Designing a minibinder against very short patch repair endonuclease

A tryptophan on a loop is the landmark of this site on very short patch repair endonuclease, a bacterial DNA repair enzyme. The site also offers other aromatic side chains, a hydrophobic helix face and several basic residues. The starting binder has 77 residues and meets this surface with two helices.

Target sequence: MADKLTKAARSALMSRVKQRHTAPELLIRSLLHRAGFRFRLHSPKLPGRPDIIFPGRRKVVFVHGCFWHGHDCRRGKAPSSNKRFWQKKISGNRLRDEQTIGRLKELGWESFIVWECETKEAEIITGKLAQFLE

Starting binder sequence: NEELEKEMADLEDQLEDFKERLRLSKRLLRFVRQNPDYREQVEEYKELIRALKSEIRHTRREMRRLRRRMRRARRRQ

Here is the predicted structure of the unmutated complex.
Amino acid sequence: MADKLTKAARSALMSRVKQRHTAPELLIRSLLHRAGFRFRLHSPKLPGRPDIIFPGRRKVVFVHGCFWHGHDCRRGKAPSSNKRFWQKKISGNRLRDEQTIGRLKELGWESFIVWECETKEAEIITGKLAQFLE
Amino acid sequence: NEELEKEMADLEDQLEDFKERLRLSKRLLRFVRQNPDYREQVEEYKELIRALKSEIRHTRREMRRLRRRMRRARRRQ
Repeated sequence: MADKLTKAARSALMSRVKQRHTAPELLIRSLLHRAGFRFRLHSPKLPGRPDIIFPGRRKVVFVHGCFWHGHDCRRGKAPSSNKRFWQKKISGNRLRDEQTIGRLKELGWESFIVWECETKEAEIITGKLAQFLE
Repeated sequence: NEELEKEMADLEDQLEDFKERLRLSKRLLRFVRQNPDYREQVEEYKELIRALKSEIRHTRREMRRLRRRMRRARRRQ
């Protein structure tokens, strides 16, 4: 708590800095579009601001950077320096991820996480997404 | 050599992500410095900026090391 901006401050900062879509996000959207799925990128105020939204299915997809969200893979390995700082930052992100998924579930939404490293295997991740969206 | 190229691509992706985060963090620091309500966060953003600069420098060093390894692998063929 002591190391967080207030909600109002964070919201104001993020609205003043145009949020960019990462290359992994753009790839996943392309794969979903080619697979015939319809989705939206602008949500009503859903917890966590999901990257991809399927309103009719009440399902959302998050595309997570492996380093920033602490995935158990090569890209998610601990940083080379400033280890205490990064551990605190990444642990905070992981806690927020868990809370967001829980809040979405309470609202009747199912969540799927695509890790950045999984985008390198397009056929595999497309199949997993298709199964999630059934 | 395929593994070396994959490792280089990973490092390039990481470098670009760190650079983009650094730009955002610098803008956020400017904002919190201008607003008395957020002065307590100034040191947090300064620390984040230092940590990102350190990771960028380290990533660039790793890319140089990898490039030398890739050159050696090509000469042996």

All structures and changes in binding described here are computed, and none has been checked by experiment. Each mutant carries replacements in the binder and is compared with the reference, the best design so far, which at first is the starting binder.

1. Does E7K+E55D impair binding? Binder E7, in helix 1, grazes target R74, while E55, in helix 2, hydrogen-bonds to target S81, including its backbone, and rests against W86. Result: Yes, predicted binding is severely impaired. No reliable pose emerges. The shorter aspartate may fail to reach S81, though the charge reversal near R74 could also contribute.

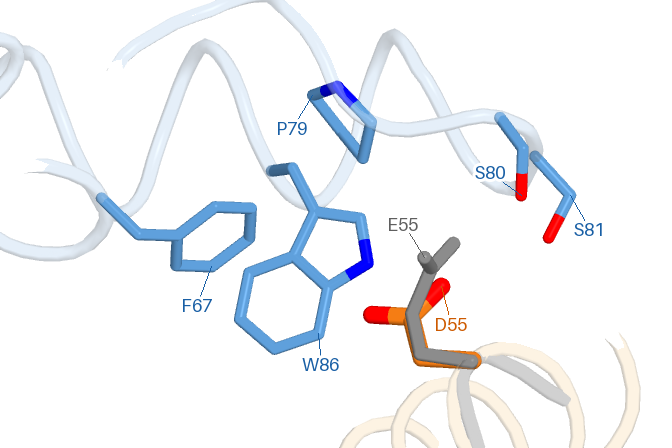
E55D near target P79, S81 and W86, with the old side chain gray, the new one orange and target residues blue. In every panel, a dashed line is a polar contact in that particular model; some don't hold up in repeat predictions, and the text doesn't count them.

2. How does E7R+E55D compare with the reference? Arginine now replaces the glutamate at the edge of target R74, and E55, the partner of target S81 and W86, is shortened. Result: It is predicted to underperform the reference by a wide margin. Its placement is uncertain. Neither basic residue at position 7 works alongside D55, which could reflect repulsion from R74, lost reach at 55, or both.

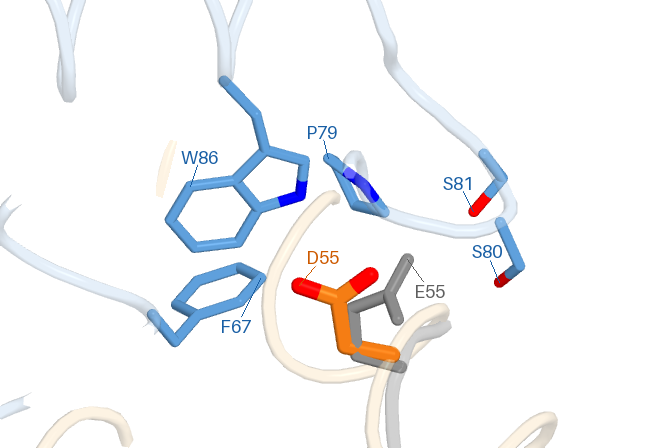
E55D overlaid on the reference pose, beside target S80, S81 and W86.

3. Does E44Y+A51G reduce affinity? In helix 2, E44 has no lasting contact, whereas A51 nestles against target N82, F85 and W86. Result: Yes, it sharply reduces predicted affinity. The mutant has no dependable pose. Glycine removes a packing methyl group and tends to loosen helices, a plausible cause, although the tyrosine's effect cannot be separated.

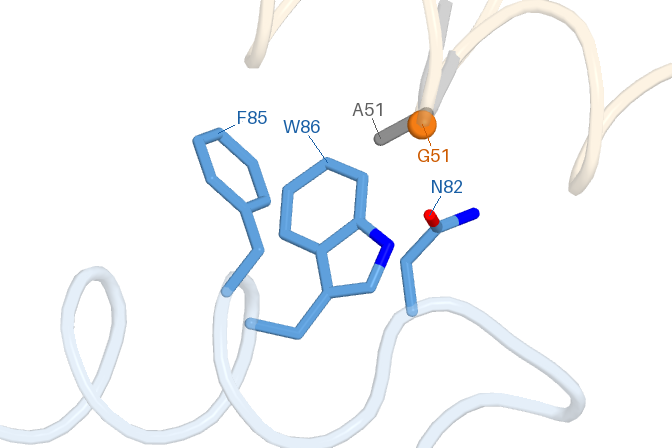
A51G overlaid on the reference pose, beside target N82, F85 and W86.

4. Would Q41A+E47Y be preferred for engaging the target? Both positions lie in helix 2, with Q41 touching target L5 and E47 lying against target F85. Result: No, the reference is predicted to bind far better. The new contacts cannot be established. Alanine may give up the L5 contact, or tyrosine may be too bulky beside F85.

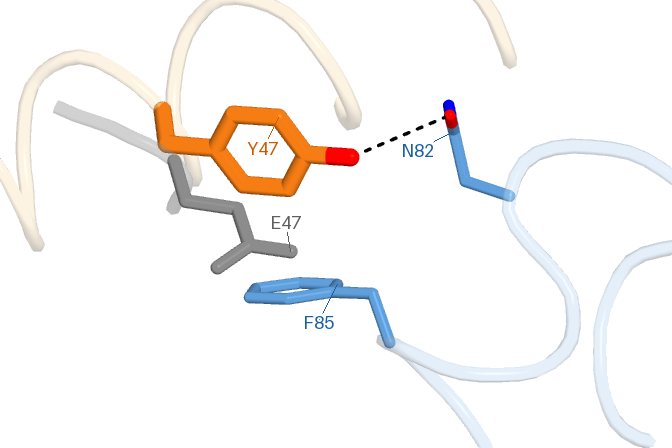
E47Y with target N82 and F85.

5. Is binding preserved in L28F+A51P? Binder L28, in helix 1, meets target L13, and A51 sits against target N82, F85 and W86. Result: No, modelled binding is greatly reduced. No convincing complex forms. Proline lacks the backbone amide hydrogen that a helix relies on and probably distorts helix 2, while phenylalanine may crowd L13.

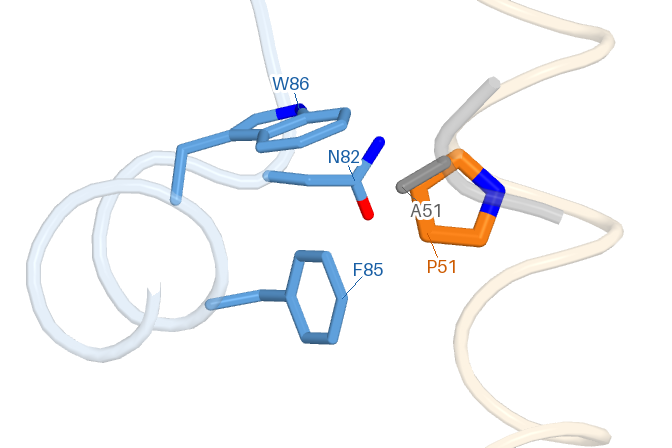
A51P overlaid on the reference pose, near target N82, F85 and W86.

6. Does L28Y+E55D impair binding? The original leucine contacts target L13, and the glutamate engages target S81 and W86. Result: Yes, computed binding is badly impaired. The pose is again unresolved. Every mutant with E55D has fared poorly, suggesting that glutamate's length matters, although this replacement never appears alone.

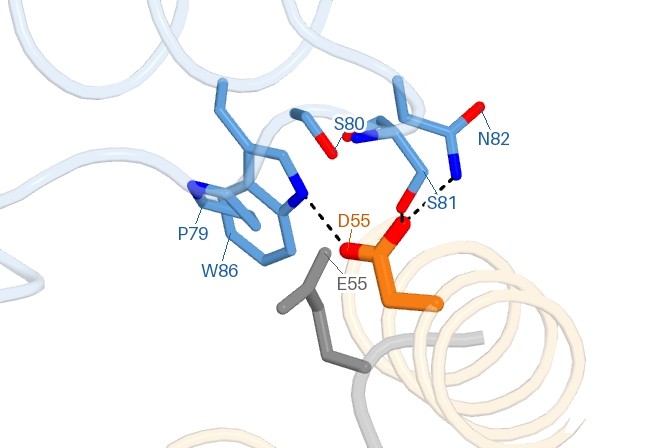
E55D among target P79, S81, N82 and W86.

7. How does F18Y+E47D fare against the reference? Binder F18, in helix 1, lies against target F67 and W68, and E47 touches target F85. Result: It is expected to fall far short of the reference. There is no trustworthy pose to inspect. An added hydroxyl may be costly to bury among aromatic rings, and aspartate offers less side chain for F85 to lean on.

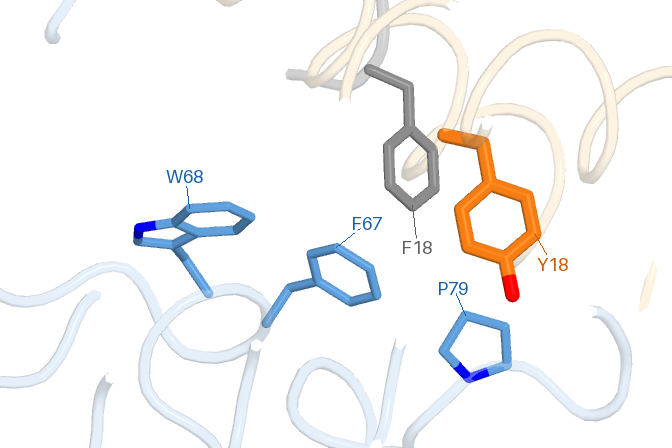
F18Y beside target F67, W68 and P79.

8. Does Q41W+S54Y lower affinity? In helix 2, Q41 contacts target L5 and S54 hydrogen-bonds to target S81. Result: Yes, predicted affinity drops steeply. The binder cannot be placed with confidence. Either large ring might obstruct the close approach of helix 2.

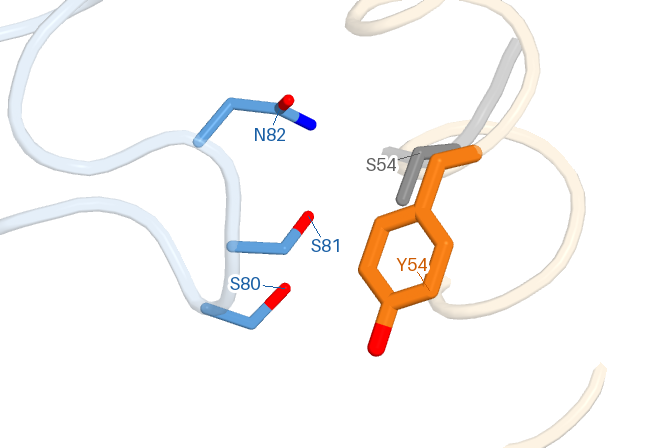
S54Y overlaid on the reference pose, near target S80, S81 and N82.

9. Would R21W+F31Y be preferred over the reference? In helix 1, R21 lies along target W68, and F31 contacts target L13 and R16. Result: No, the reference is predicted to bind better, though the gap is smaller than for the earlier mutants. The pose remains doubtful. Tryptophan's bulk or tyrosine's hydroxyl could disturb the existing fit.

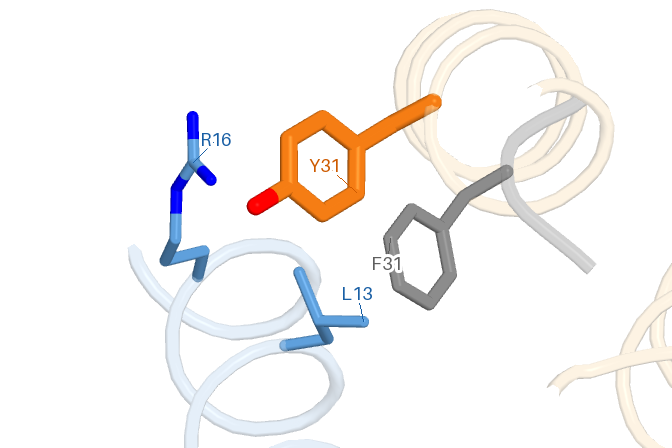
F31Y with target L13 and R16.

10. Does E44Q+L48I preserve binding? Binder E44 has no consistent partner, while L48, a turn along helix 2, presses against target F85 and W86. Result: No, predicted binding is much reduced. No reliable arrangement is found. Isoleucine branches nearer the backbone and may fit the rings poorly, and losing the charge at 44 may matter beside a basic surface.

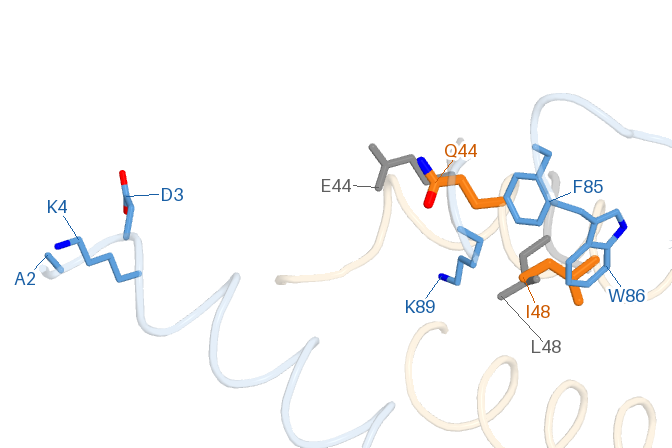
E44Q+L48I near target K4, F85, W86 and K89.

11. Does Q14R+H58E impair binding? Binder Q14, in helix 1, only brushes target R75, and H58, in helix 2, rests on target S80. Result: No, it improves predicted binding and becomes the reference. R14 lies against target F67 and hydrogen-bonds to the backbone of R75 and K77, while E58 scarcely reaches S80. The pose shifts, bringing binder D10 against target R75 and binder E55 against target P79. Arginine's reach to the backbone may help, as may an added acid near a basic target, but neither effect is isolated.

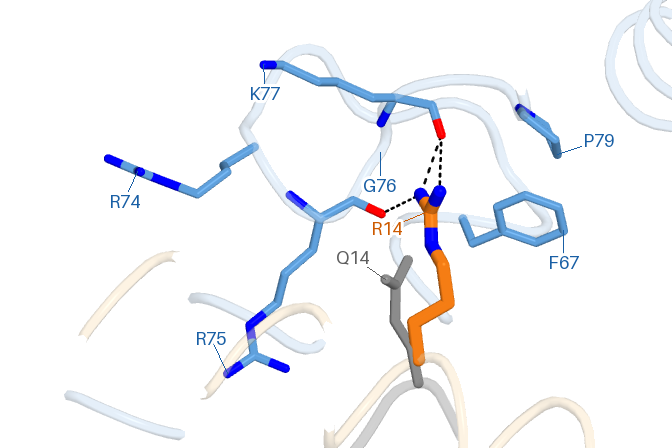
Q14R beside target F67, R75 and K77.

12. How does R14Q+E20Q compare with the new reference? In helix 1, R14 engages target F67 and the backbone of R75 and K77, and binder E20 forms a salt bridge with target R20. Result: It is predicted to roughly match the reference, which is retained. Q14 only skims F67 and R75, and Q20 has no steady partner. The lost contacts do not explain the tie, which cautions against crediting R14 alone for the preceding gain.

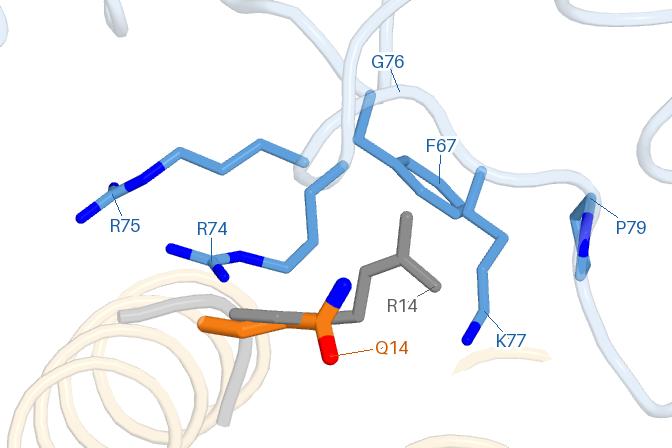
R14Q beside target F67, R75 and K77.

13. Does E7Q+R21V reduce affinity? Binder E7 lightly touches target R74, while binder R21 now hydrogen-bonds to target H21 as well as contacting W68. Result: Yes, it reduces computed affinity. Q7 makes no lasting contact, V21 touches target R20 and W68, and binder L52 loses its contact with W68. Short, branched valine may cover that ring less well, though removing the acid at 7 could share the blame.

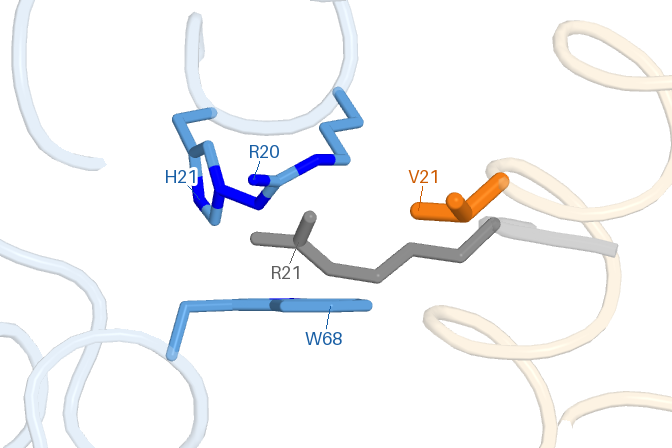
R21V with target R20, H21 and W68.

14. Would R14W be preferred for engaging the target? The arginine contacts target F67 and bonds to the backbone of R75 and K77. Result: No, the reference is expected to bind far better. This single replacement leaves no credible pose. Since glutamine is tolerated here in mutant 12, the rigid bulk of tryptophan is a likelier cause than lost hydrogen bonds.

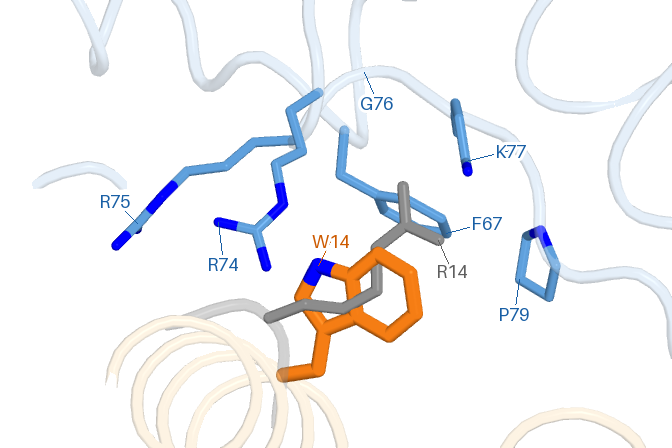
R14W near target F67, R75, G76 and K77.

15. Is binding preserved in D37A+S54D? Binder D37, in the connecting loop, has no regular target contact, and S54 hydrogen-bonds to target N82 in the current pose. Result: Predicted binding is preserved and improved, and this mutant becomes the reference. A37 stays free of the target, and D54 keeps the bond to N82. Binder A51 gains contact with N82, while binder E55 loses a hydrogen bond to target W86. These changes do not clearly explain the gain or show which replacement supplies it.

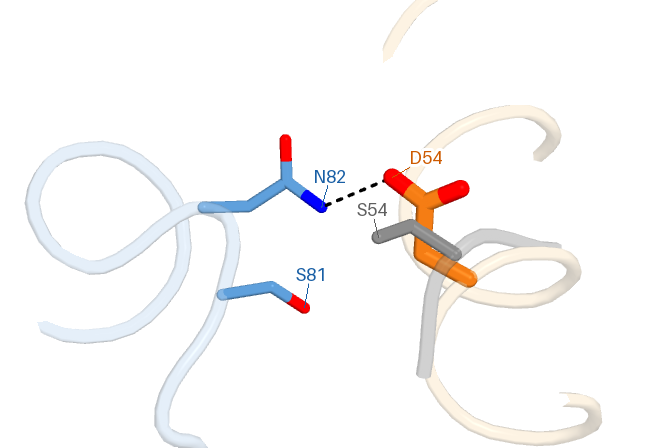
S54D with target S81 and N82.

16. Does R21L impair binding? In the reference, this helix 1 arginine leans on target W68. Result: No, it improves modelled binding and is carried into the reference. L21 contacts both target F67 and W68, and the pose shifts. Target R75 trades its salt bridges with binder D10 and D13 for one with D17, and rests against binder R14 instead of D10. D17 also approaches the like charge of target E116. Leucine probably suits the aromatic patch by reaching further than valine with less bulk than tryptophan, although those two were tested only alongside other replacements.

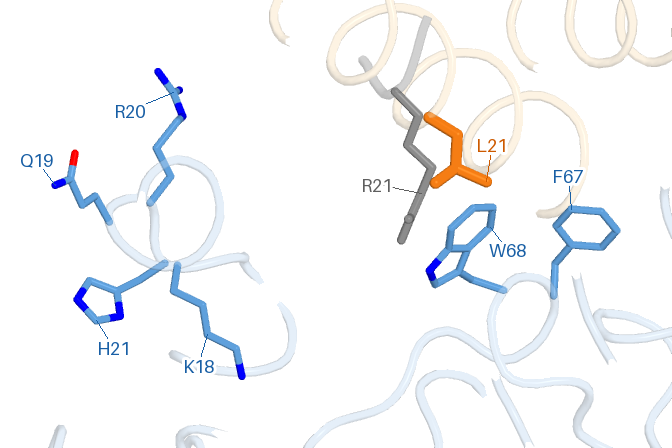
R21L near target R20, H21, F67 and W68.

17. How does R14Y+F31V measure up to the reference? Binder R14 lies against target R75 and bonds to the backbone of R75 and K77, while F31 covers target L13 and R16. Result: It is predicted to underperform the reference severely. No dependable pose results. As with tryptophan, a ring at 14 may not fit, and valine may also leave L13 poorly covered.

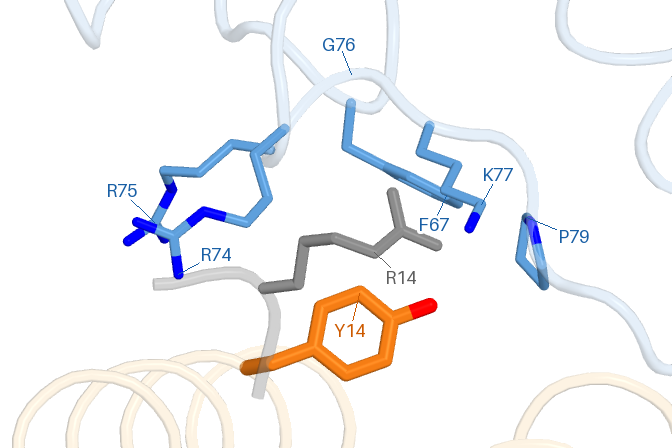
R14Y beside target F67, R75 and K77.

18. Does Y45L reduce affinity? This helix 2 tyrosine rests against target L13. Result: Yes, it greatly reduces predicted affinity. L45 makes no steady target contact, and packing is also lost between binder Y38 and target A9, binder D10 and target R74, and binder R14 and target R75. Binder D13 regains its salt bridge with R75. Leucine is probably too short to reach L13, and the distant losses suggest that tyrosine helps seat the whole binder.

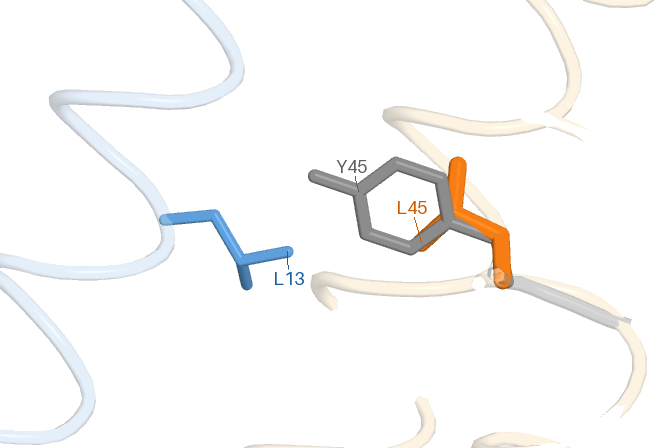
Y45L beside target L13, with the reference binder overlaid on the mutant's pose.

The best design is mutant 16, which carries Q14R+R21L+D37A+S54D+H58E. It is predicted to bind far better than the starting binder, and its interface is modelled with confidence.

Final binder sequence: NEELEKEMADLEDRLEDFKELLRLSKRLLRFVRQNPAYREQVEEYKELIRALKDEIRETRREMRRLRRRMRRARRRQ

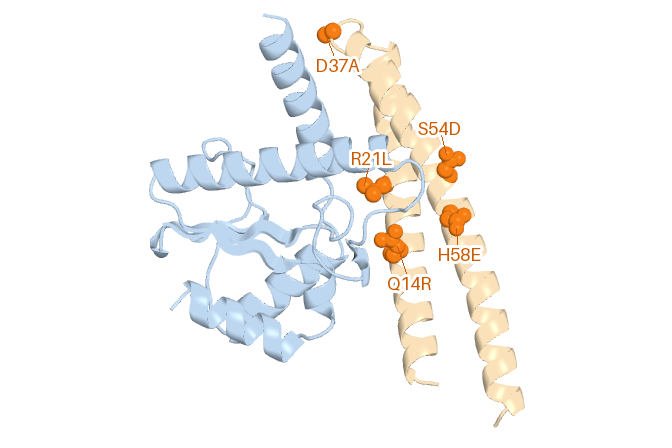
The whole final complex, with the target pale blue, the binder pale orange and side chains that differ from the start as orange spheres.

The predictions favor a binder that covers the target's aromatic residues with closely fitted hydrophobic side chains. Binder F18 and L21 serve the target's F67 and W68 patch, while binder L48, A51 and L52 serve the F85 and W86 patch. Leucine at 21 is the one improvement shown by a single replacement. Binder L28, F31, V32 and Y45 gather around target L13, and position 45 appears to need the reach of its aromatic ring.

Around this core, the predictions favor polar side chains of suitable length. Binder E55 hydrogen-bonds to target S81, N82 and W86 in the final model, and binder D54 bonds to N82. Acids at binder positions 10, 13 and 17 pair with target R74, K120 and R75 respectively, and binder E44 pairs with target R10 and K89. Position 14 suits a flexible polar residue, with arginine reaching the target backbone and glutamine apparently tolerated. The separate contributions of binder A37, D54 and E58 remain unknown.

The clearest things to avoid, according to the predictions, are tryptophan at binder position 14 and leucine at 45. Paired replacements also argue, less directly, against tyrosine at 14, valine or tryptophan at 21, aromatic rings at 28, glycine or proline at 51, and shortening the glutamate at 55.